The target is an AP2-like integrase N-terminal domain-containing protein from Bacillus, possibly represented here by a single domain. The binder is a nanobody, numbered sequentially along its chain rather than by an antibody scheme.

Target sequence: MKKRTKYDDVYIDDNGVIFYQIECQSEGKRIRKKCKVGSDGKPFLSAFEAHKEVTRLKRELNQRRSNDHL

Starting nanobody: QVQLQESGGGLVQAGGSLRLSCAASERTLSSYSVGWFRQAPGREREFLAQITSINNDEYYAESVKDRTTISRDNAKNTVYLEMNNLNADDTGIYFCAATRSTGPPLESLYKYWGQGTQVTVSS

Modelled complex:
Amino acid sequence: MKKRTKYDDVYIDDNGVIFYQIECQSEGKRIRKKCKVGSDGKPFLSAFEAHKEVTRLKRELNQRRSNDHL
Amino acid sequence: QVQLQESGGGLVQAGGSLRLSCAASERTLSSYSVGWFRQAPGREREFLAQITSINNDEYYAESVKDRTTISRDNAKNTVYLEMNNLNADDTGIYFCAATRSTGPPLESLYKYWGQGTQVTVSS
């Protein structure tokens, strides 16, 4: 079972591991990416750290769609 | 080369769970991304989940994301797929596969494939 945090898309599993989930596309199909570590390859120290990373990625995806006019 | 062997298939009742294992010989799986795929009779092979080599990022097909878990045990050189709430549509041959890619799942990049294990879901 996973527990919600106060941050959207950020969860804590039964072992206390903090992770985020985002939707991605691969070969035209919708997939779900679940990330348990930050860019340094280490587990997130807090839900806020995971929140910052997922927020940045979502912002980058939205900015690319706006710039592409598609 | 990487030689992969699936295990844990068989007959499962609807509403039940499965836990499949993908074990490698001769080479460690820790340097590979490992994926699980399945193929039902008369259908195209479909992606289920991937665990990525470097950071262990996990990817799931959207259709199964809520009931599927992929995991890696480097001490046993094994990758697992757990799937809950099985139904008849989950019947098929389940394959594990490996790739050197560190990115999102692309079936064409998977070079090493197991022979597959049959999972049959009865009602």

The site lies between target Tyr20 and Gly41, mainly on strands and partly on adjoining loops. Every structure and binding effect described here is computed, not measured.

The first candidate carries E58D and Y59F in the nanobody's CDR2. The starting design has no reliable pose, so the old residues have no known partners. The variant is predicted to perform worse than the start, which remains the running best. It too lacks a reliable pose, leaving the decline unexplained.

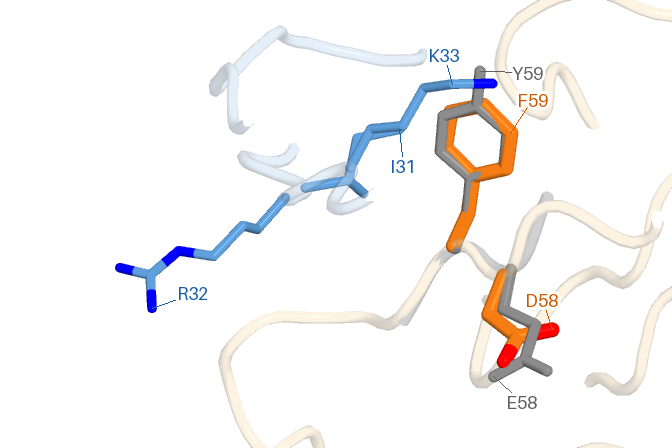
E58D and Y59F near target Ile31, Arg32 and Lys33, with the old binder laid onto the new pose; old side chains are gray, new ones orange and target residues blue. Throughout, dashed lines are the polar contacts of just the one model drawn; a bond that most other predictions lack is treated as absent in the text.

P104L replaces a CDR3 proline, again with no contacts to go on. The computed comparison comes out in its favor, and it becomes the running best. The nanobody now adopts a defined pose, with Leu104 against target Cys24. Leucine may offer nonpolar reach or backbone freedom that proline lacks.

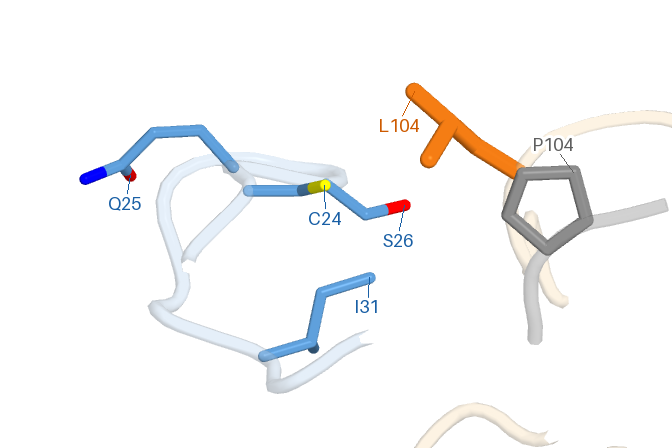
P104L beside target Cys24, Gln25, Ser26 and Ile31.

Y59D replaces a CDR2 tyrosine that rests on target Ile31 and Lys33. Predicted binding falls sharply, and the pose becomes uncertain. A short, charged aspartate probably cannot cover the isoleucine and the lysine's hydrocarbon stem as an aromatic ring does.

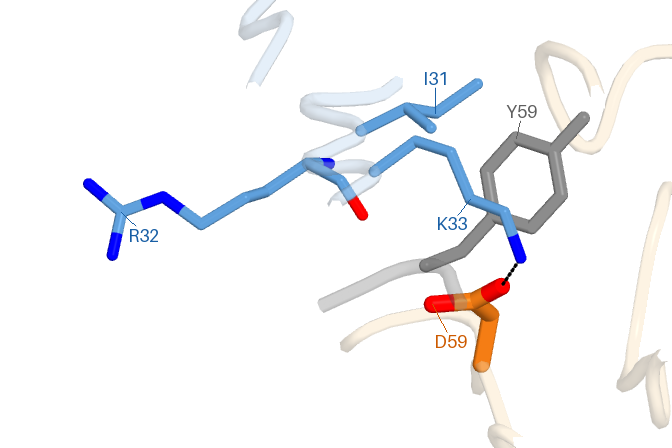
Y59D beside target Ile31, Arg32 and Lys33.

L106I alters a CDR3 leucine lying against target Glu27. It produces tighter predicted binding and is carried forward. Ile106 touches the same glutamate, while binder Glu62 now sits near the like charge of target Glu23. These contacts do not explain the gain, though branching close to the backbone may steady the loop.

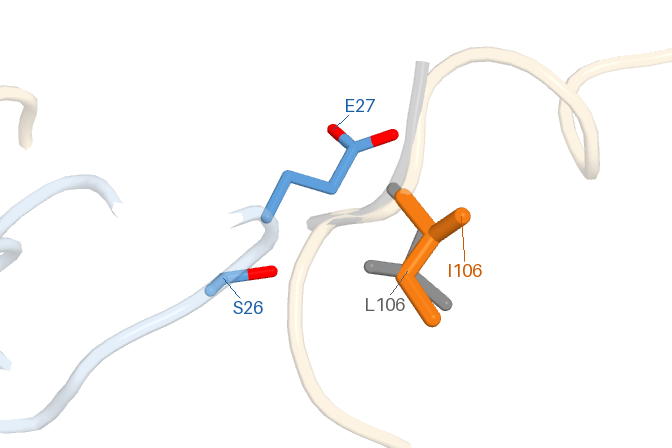
L106I beside target Ser26 and Glu27.

The next candidate pairs N55F with Y59E in CDR2, where Asn55 grazes target Val37 and Gly38, and Tyr59 covers Ile31 and Lys33. After these replacements, predicted affinity is much lower and no dependable pose remains. Given the Y59D result, exchanging the ring for an acid may be sufficient cause, so Phe55 cannot be judged.

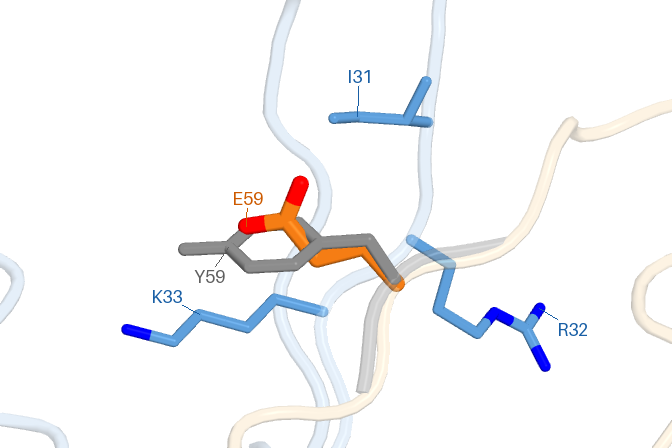
Y59E near target Ile31, Arg32 and Lys33, with the variant laid onto the earlier pose.

I106D puts an acid in place of the isoleucine touching target Glu27. In a word, the prediction is worse. The pose is no longer secure, plausibly because aspartate gives up nonpolar contact and repels the glutamate.

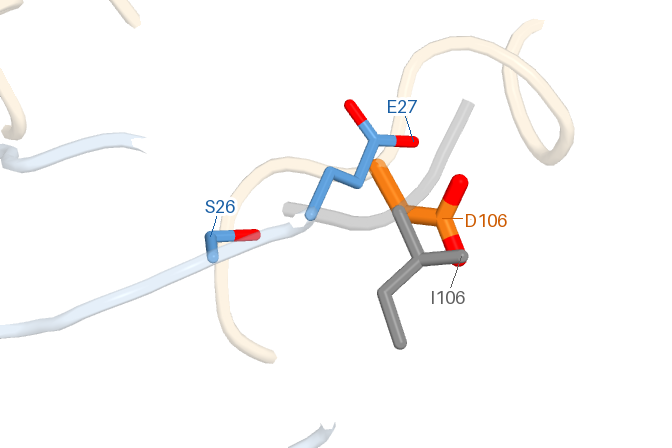
I106D beside target Ser26 and Glu27.

P105H replaces a CDR3 proline that nestles against target Ser26 and Ile31 and hydrogen-bonds to Ser26 through its backbone. The variant is predicted to perform far worse than the running best, and it cannot be placed with confidence. Proline's compact ring probably both fits this surface and holds the backbone in position for the bond.

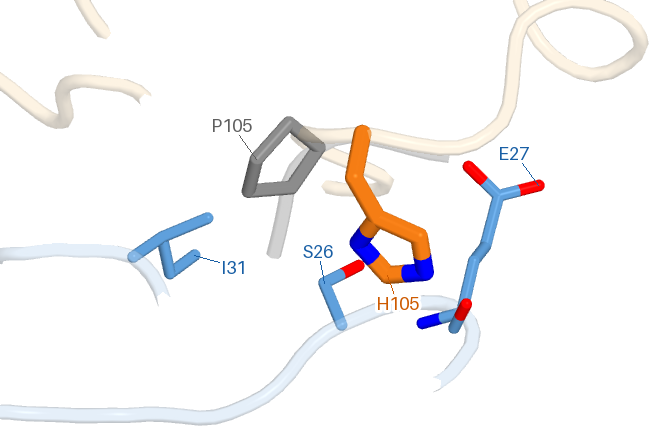
P105H near target Ser26, Glu27 and Ile31, with the variant laid onto the earlier pose.

E58D comes next, together with L104V. Binder Glu58 lies against target Lys34, pairs with it backbone to backbone and forms a salt bridge with Lys36; Leu104 here only brushes Cys24, Gln25, Ser26 and Ile31. The computed comparison goes against the pair, and the pose is unresolved. Both side chains become shorter, so either may fall short of its partners.

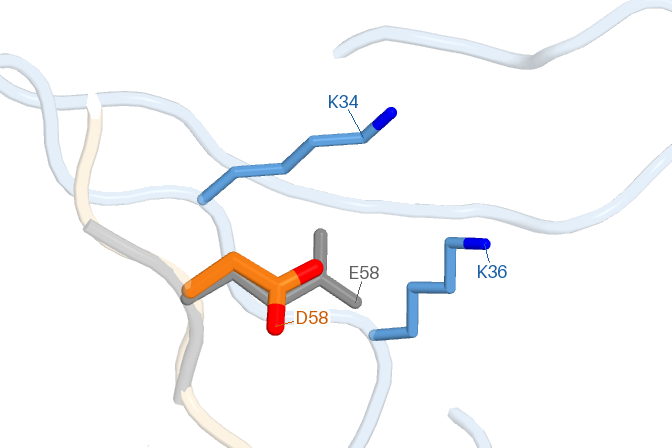
E58D beside target Lys34 and Lys36.

Another candidate combines E58D with I106Y, altering the residues that meet target Lys34 and Lys36, and Glu27, respectively. Predicted binding drops steeply, with no trustworthy pose. Tyrosine may be too bulky at 106, but its effect cannot be separated from that of the shortened acid.

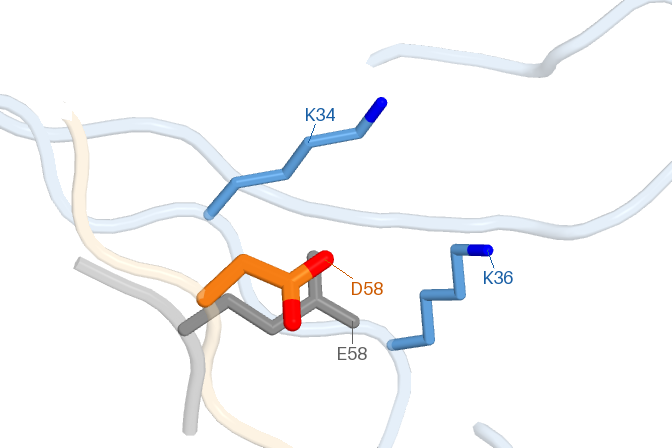
E58D with target Lys34 and Lys36.

N55L and T102L introduce leucines into CDR2 and CDR3. Asn55 skims target Val37 and Gly38, whereas Thr102 has no stable partner. The pair yields tighter predicted binding and joins the running best. Leu55 settles against Val37, while Leu102 makes no lasting contact. The hydrophobic match with valine is the likelier explanation, although neither replacement is tested alone.

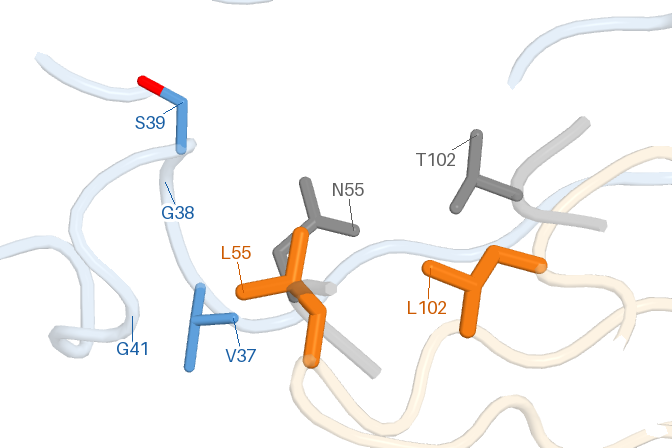
N55L and T102L, with target Val37, Gly38, Ser39 and Gly41.

S108G removes a CDR3 side chain at a position in only marginal contact with target Glu27. Afterward, predicted affinity is far lower and the pose is indeterminate. So light a contact hardly explains the loss; serine may instead help maintain the loop's shape.

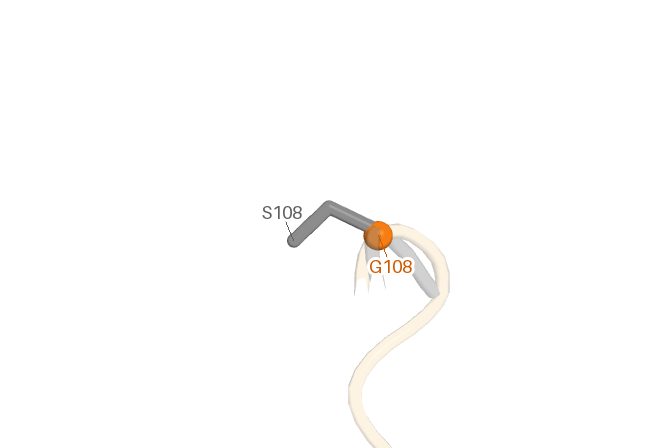
S108G, with the variant laid onto the earlier pose.

L104E and S108I change the CDR3 residues that rest on target Cys24 and brush Glu27, respectively. The predicted verdict is much worse. The nanobody takes a different pose, in which Glu104 just reaches target Lys29 and Ile108 has no steady partner. Charge at a nonpolar contact, bulk at 108, or both could be responsible.

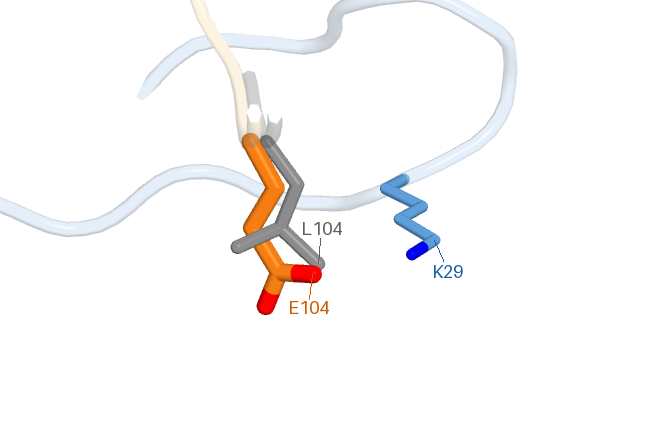
L104E near target Lys29, with the old binder laid onto the new pose.

E107D and S108V alter neighbors in CDR3: the backbone of Glu107 hydrogen-bonds to target Glu27, which Ser108 touches lightly. This variant is expected to perform far worse than the running best, and it has no reliable pose. Aspartate could in principle make the same backbone bond, so a disturbed loop shape is a plausible cause.

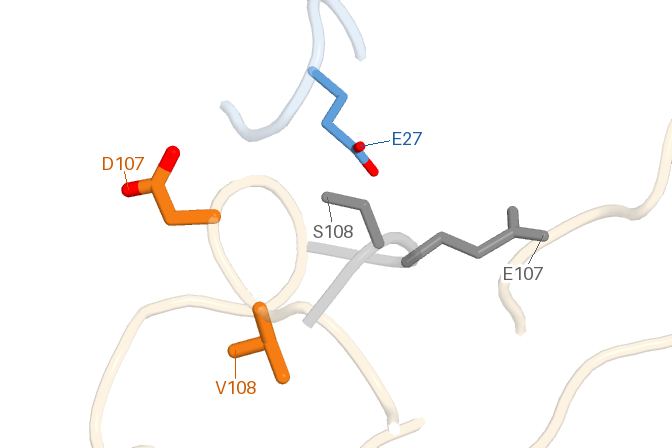
E107D and S108V near target Glu27, with the variant laid onto the earlier pose.

E58L is combined with S108D. Glu58 has its backbone pairing with target Lys34 and its salt bridge to Lys36, and Ser108 lies at the edge of Glu27. The computed comparison is strongly unfavorable, and the pose is uncertain. Leucine cannot form the salt bridge and aspartate brings like charge toward Glu27, either of which might hurt.

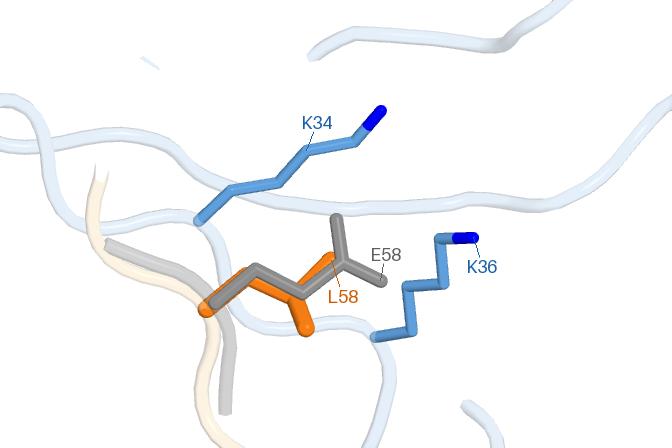
E58L near target Lys34 and Lys36, with the variant laid onto the earlier pose.

The following candidate carries S53W, I54N and D57E in CDR2 and K111D in CDR3. Of the old residues, only Asp57 consistently meets the target, lying against Lys33 and Cys35 and forming a salt bridge with Lys33. Predicted binding goes up, and all these replacements are kept. Glu57 preserves those contacts, and the others still have no steady partners. Elsewhere, binder Asp66 gains a salt bridge to target Arg32, while Glu58 loses its bridge to Lys36. A longer acid or a more negative binder may suit this basic surface, but no single replacement can be credited.

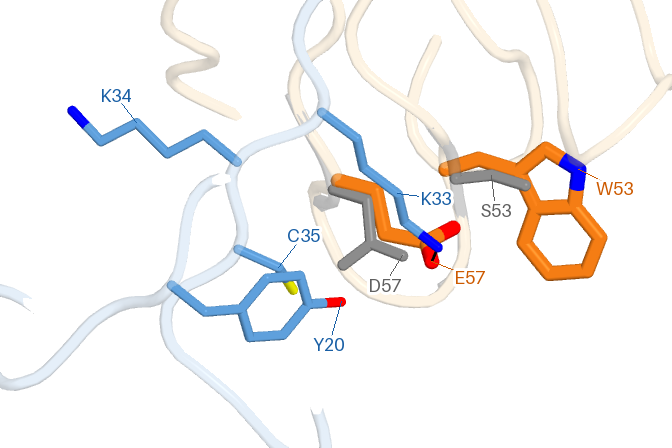
D57E and S53W, with target Tyr20, Lys33, Lys34 and Cys35.

S31R changes a CDR1 residue with no regular target contact, and the accompanying N56G changes a CDR2 residue that grazes target Lys34. Together they give tighter predicted binding and become the running best. Arg31 finds no stable partner, and Gly56 lightly touches Lys34 and Cys35. The contacts reveal little, though glycine may let CDR2 turn more easily.

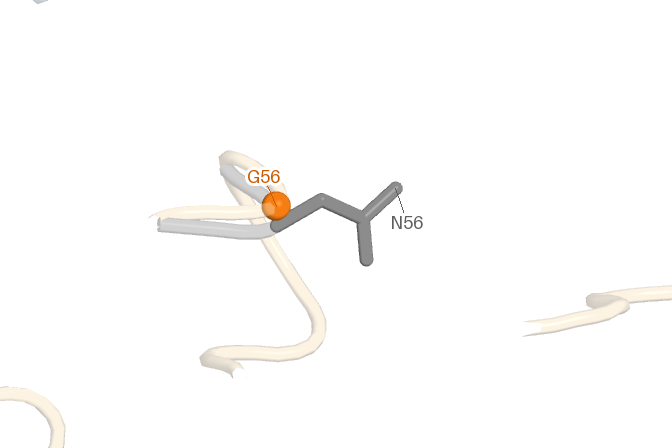
Close-up of N56G in the binder.

G56F and E57L make CDR2 more hydrophobic. Gly56 skims target Lys34 and Cys35, while Glu57 lies on Lys33 and Cys35 and is salt-bridged to Lys33. After the change, predicted affinity is lower. Phe56 meets target Val37 and pairs with the Lys36 backbone, and binder Glu58 gains a salt bridge to Lys34. Leu57 keeps the packing but not the bridge to Lys33, while Leu55 loses Val37 and Leu104 loses Cys24. The new contacts apparently fail to repay those given up.

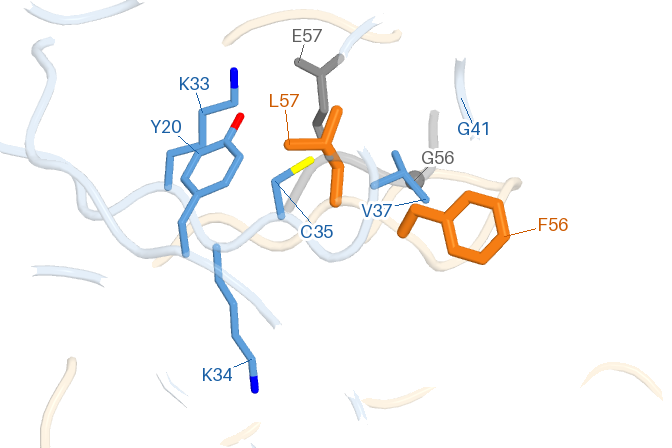
E57L and G56F, with target Tyr20, Lys33, Lys34, Cys35, Val37 and Gly41.

L109K adds a charge at a CDR3 position with no persistent target contact. The predicted effect is roughly neutral, and the running best stands. Lys109 also stays clear of the target, which probably explains the tolerance.

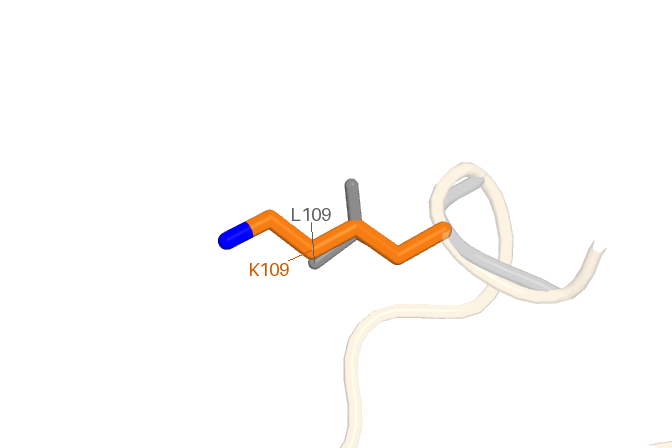
Close-up of L109K in the binder.

G56L and L104P replace the glycine bordering target Lys34 and Cys35 and the leucine on Cys24. The variant is predicted to perform far worse than the running best. Like Phe56, Leu56 pairs with the Lys36 backbone and contacts Val37; again Glu58 bridges to Lys34 and Leu55 loses Val37. Pro104 merely brushes Ser26 and Ile31. Bulk at 56 seems to displace Leu55, and restoring proline probably undoes the earlier gain at 104.

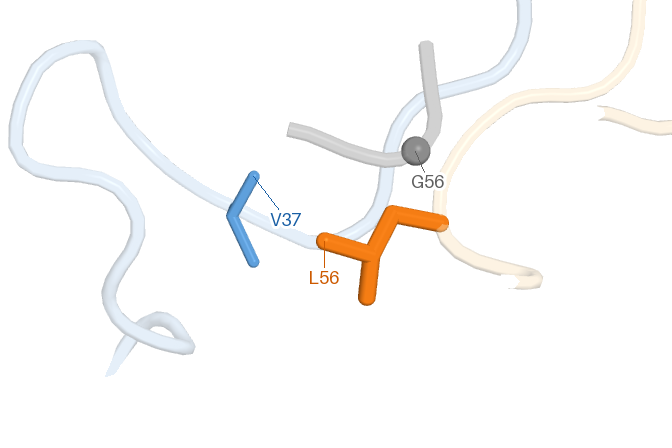
G56L beside target Val37.

The best design overall carries S31R, S53W, I54N, N55L, N56G, D57E, T102L, P104L, L106I and K111D. It is predicted to bind far better than the start, with a confidently modelled interface.

Final nanobody: QVQLQESGGGLVQAGGSLRLSCAASERTLSRYSVGWFRQAPGREREFLAQITWNLGEEYYAESVKDRTTISRDNAKNTVYLEMNNLNADDTGIYFCAATRSLGLPIESLYDYWGQGTQVTVSS

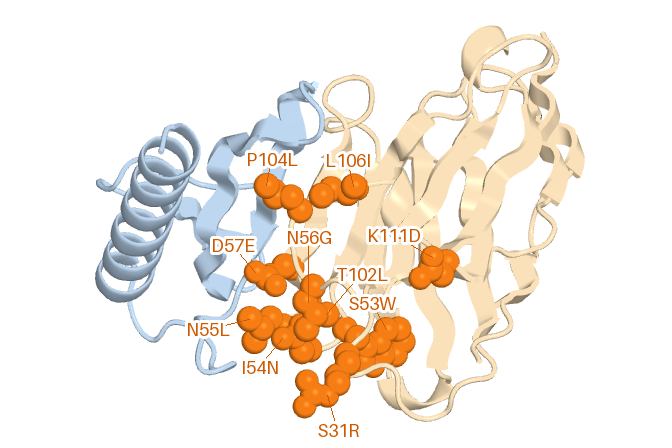
The final complex, with the target pale blue, the binder pale orange and side chains that differ from the start as orange spheres.

The predictions favor a binder that runs alongside the target's basic strand, with the backbones of Glu58, Tyr60 and Glu62 bonded to target Lys34, Arg32 and Arg30. Acidic side chains suit this stretch: Glu57, Glu62 and Asp66 form salt bridges with target Lys33, Arg30 and Arg32, although Glu62 also lies near target Glu23 and binder Lys65 near Arg32, both like-charge pairings. Nonpolar contact comes from Tyr59 and framework Phe47 over target Ile31, and from Leu55 on Val37, with a small glycine beside it at 56.

In CDR3, the predictions favor leucine at 104 against target Cys24, proline at 105 against Ser26 and Ile31, and isoleucine at 106 against Glu27, followed by the backbone bond from Glu107 and a serine at 108. They disfavor acids at 59 and 106 and the loss of Pro105 or Ser108, even though the serine scarcely meets the target. On weaker evidence from combined replacements, they also argue against bulk at 56, shortening or neutralizing Glu58, and exchanging Leu104 for a smaller or charged residue.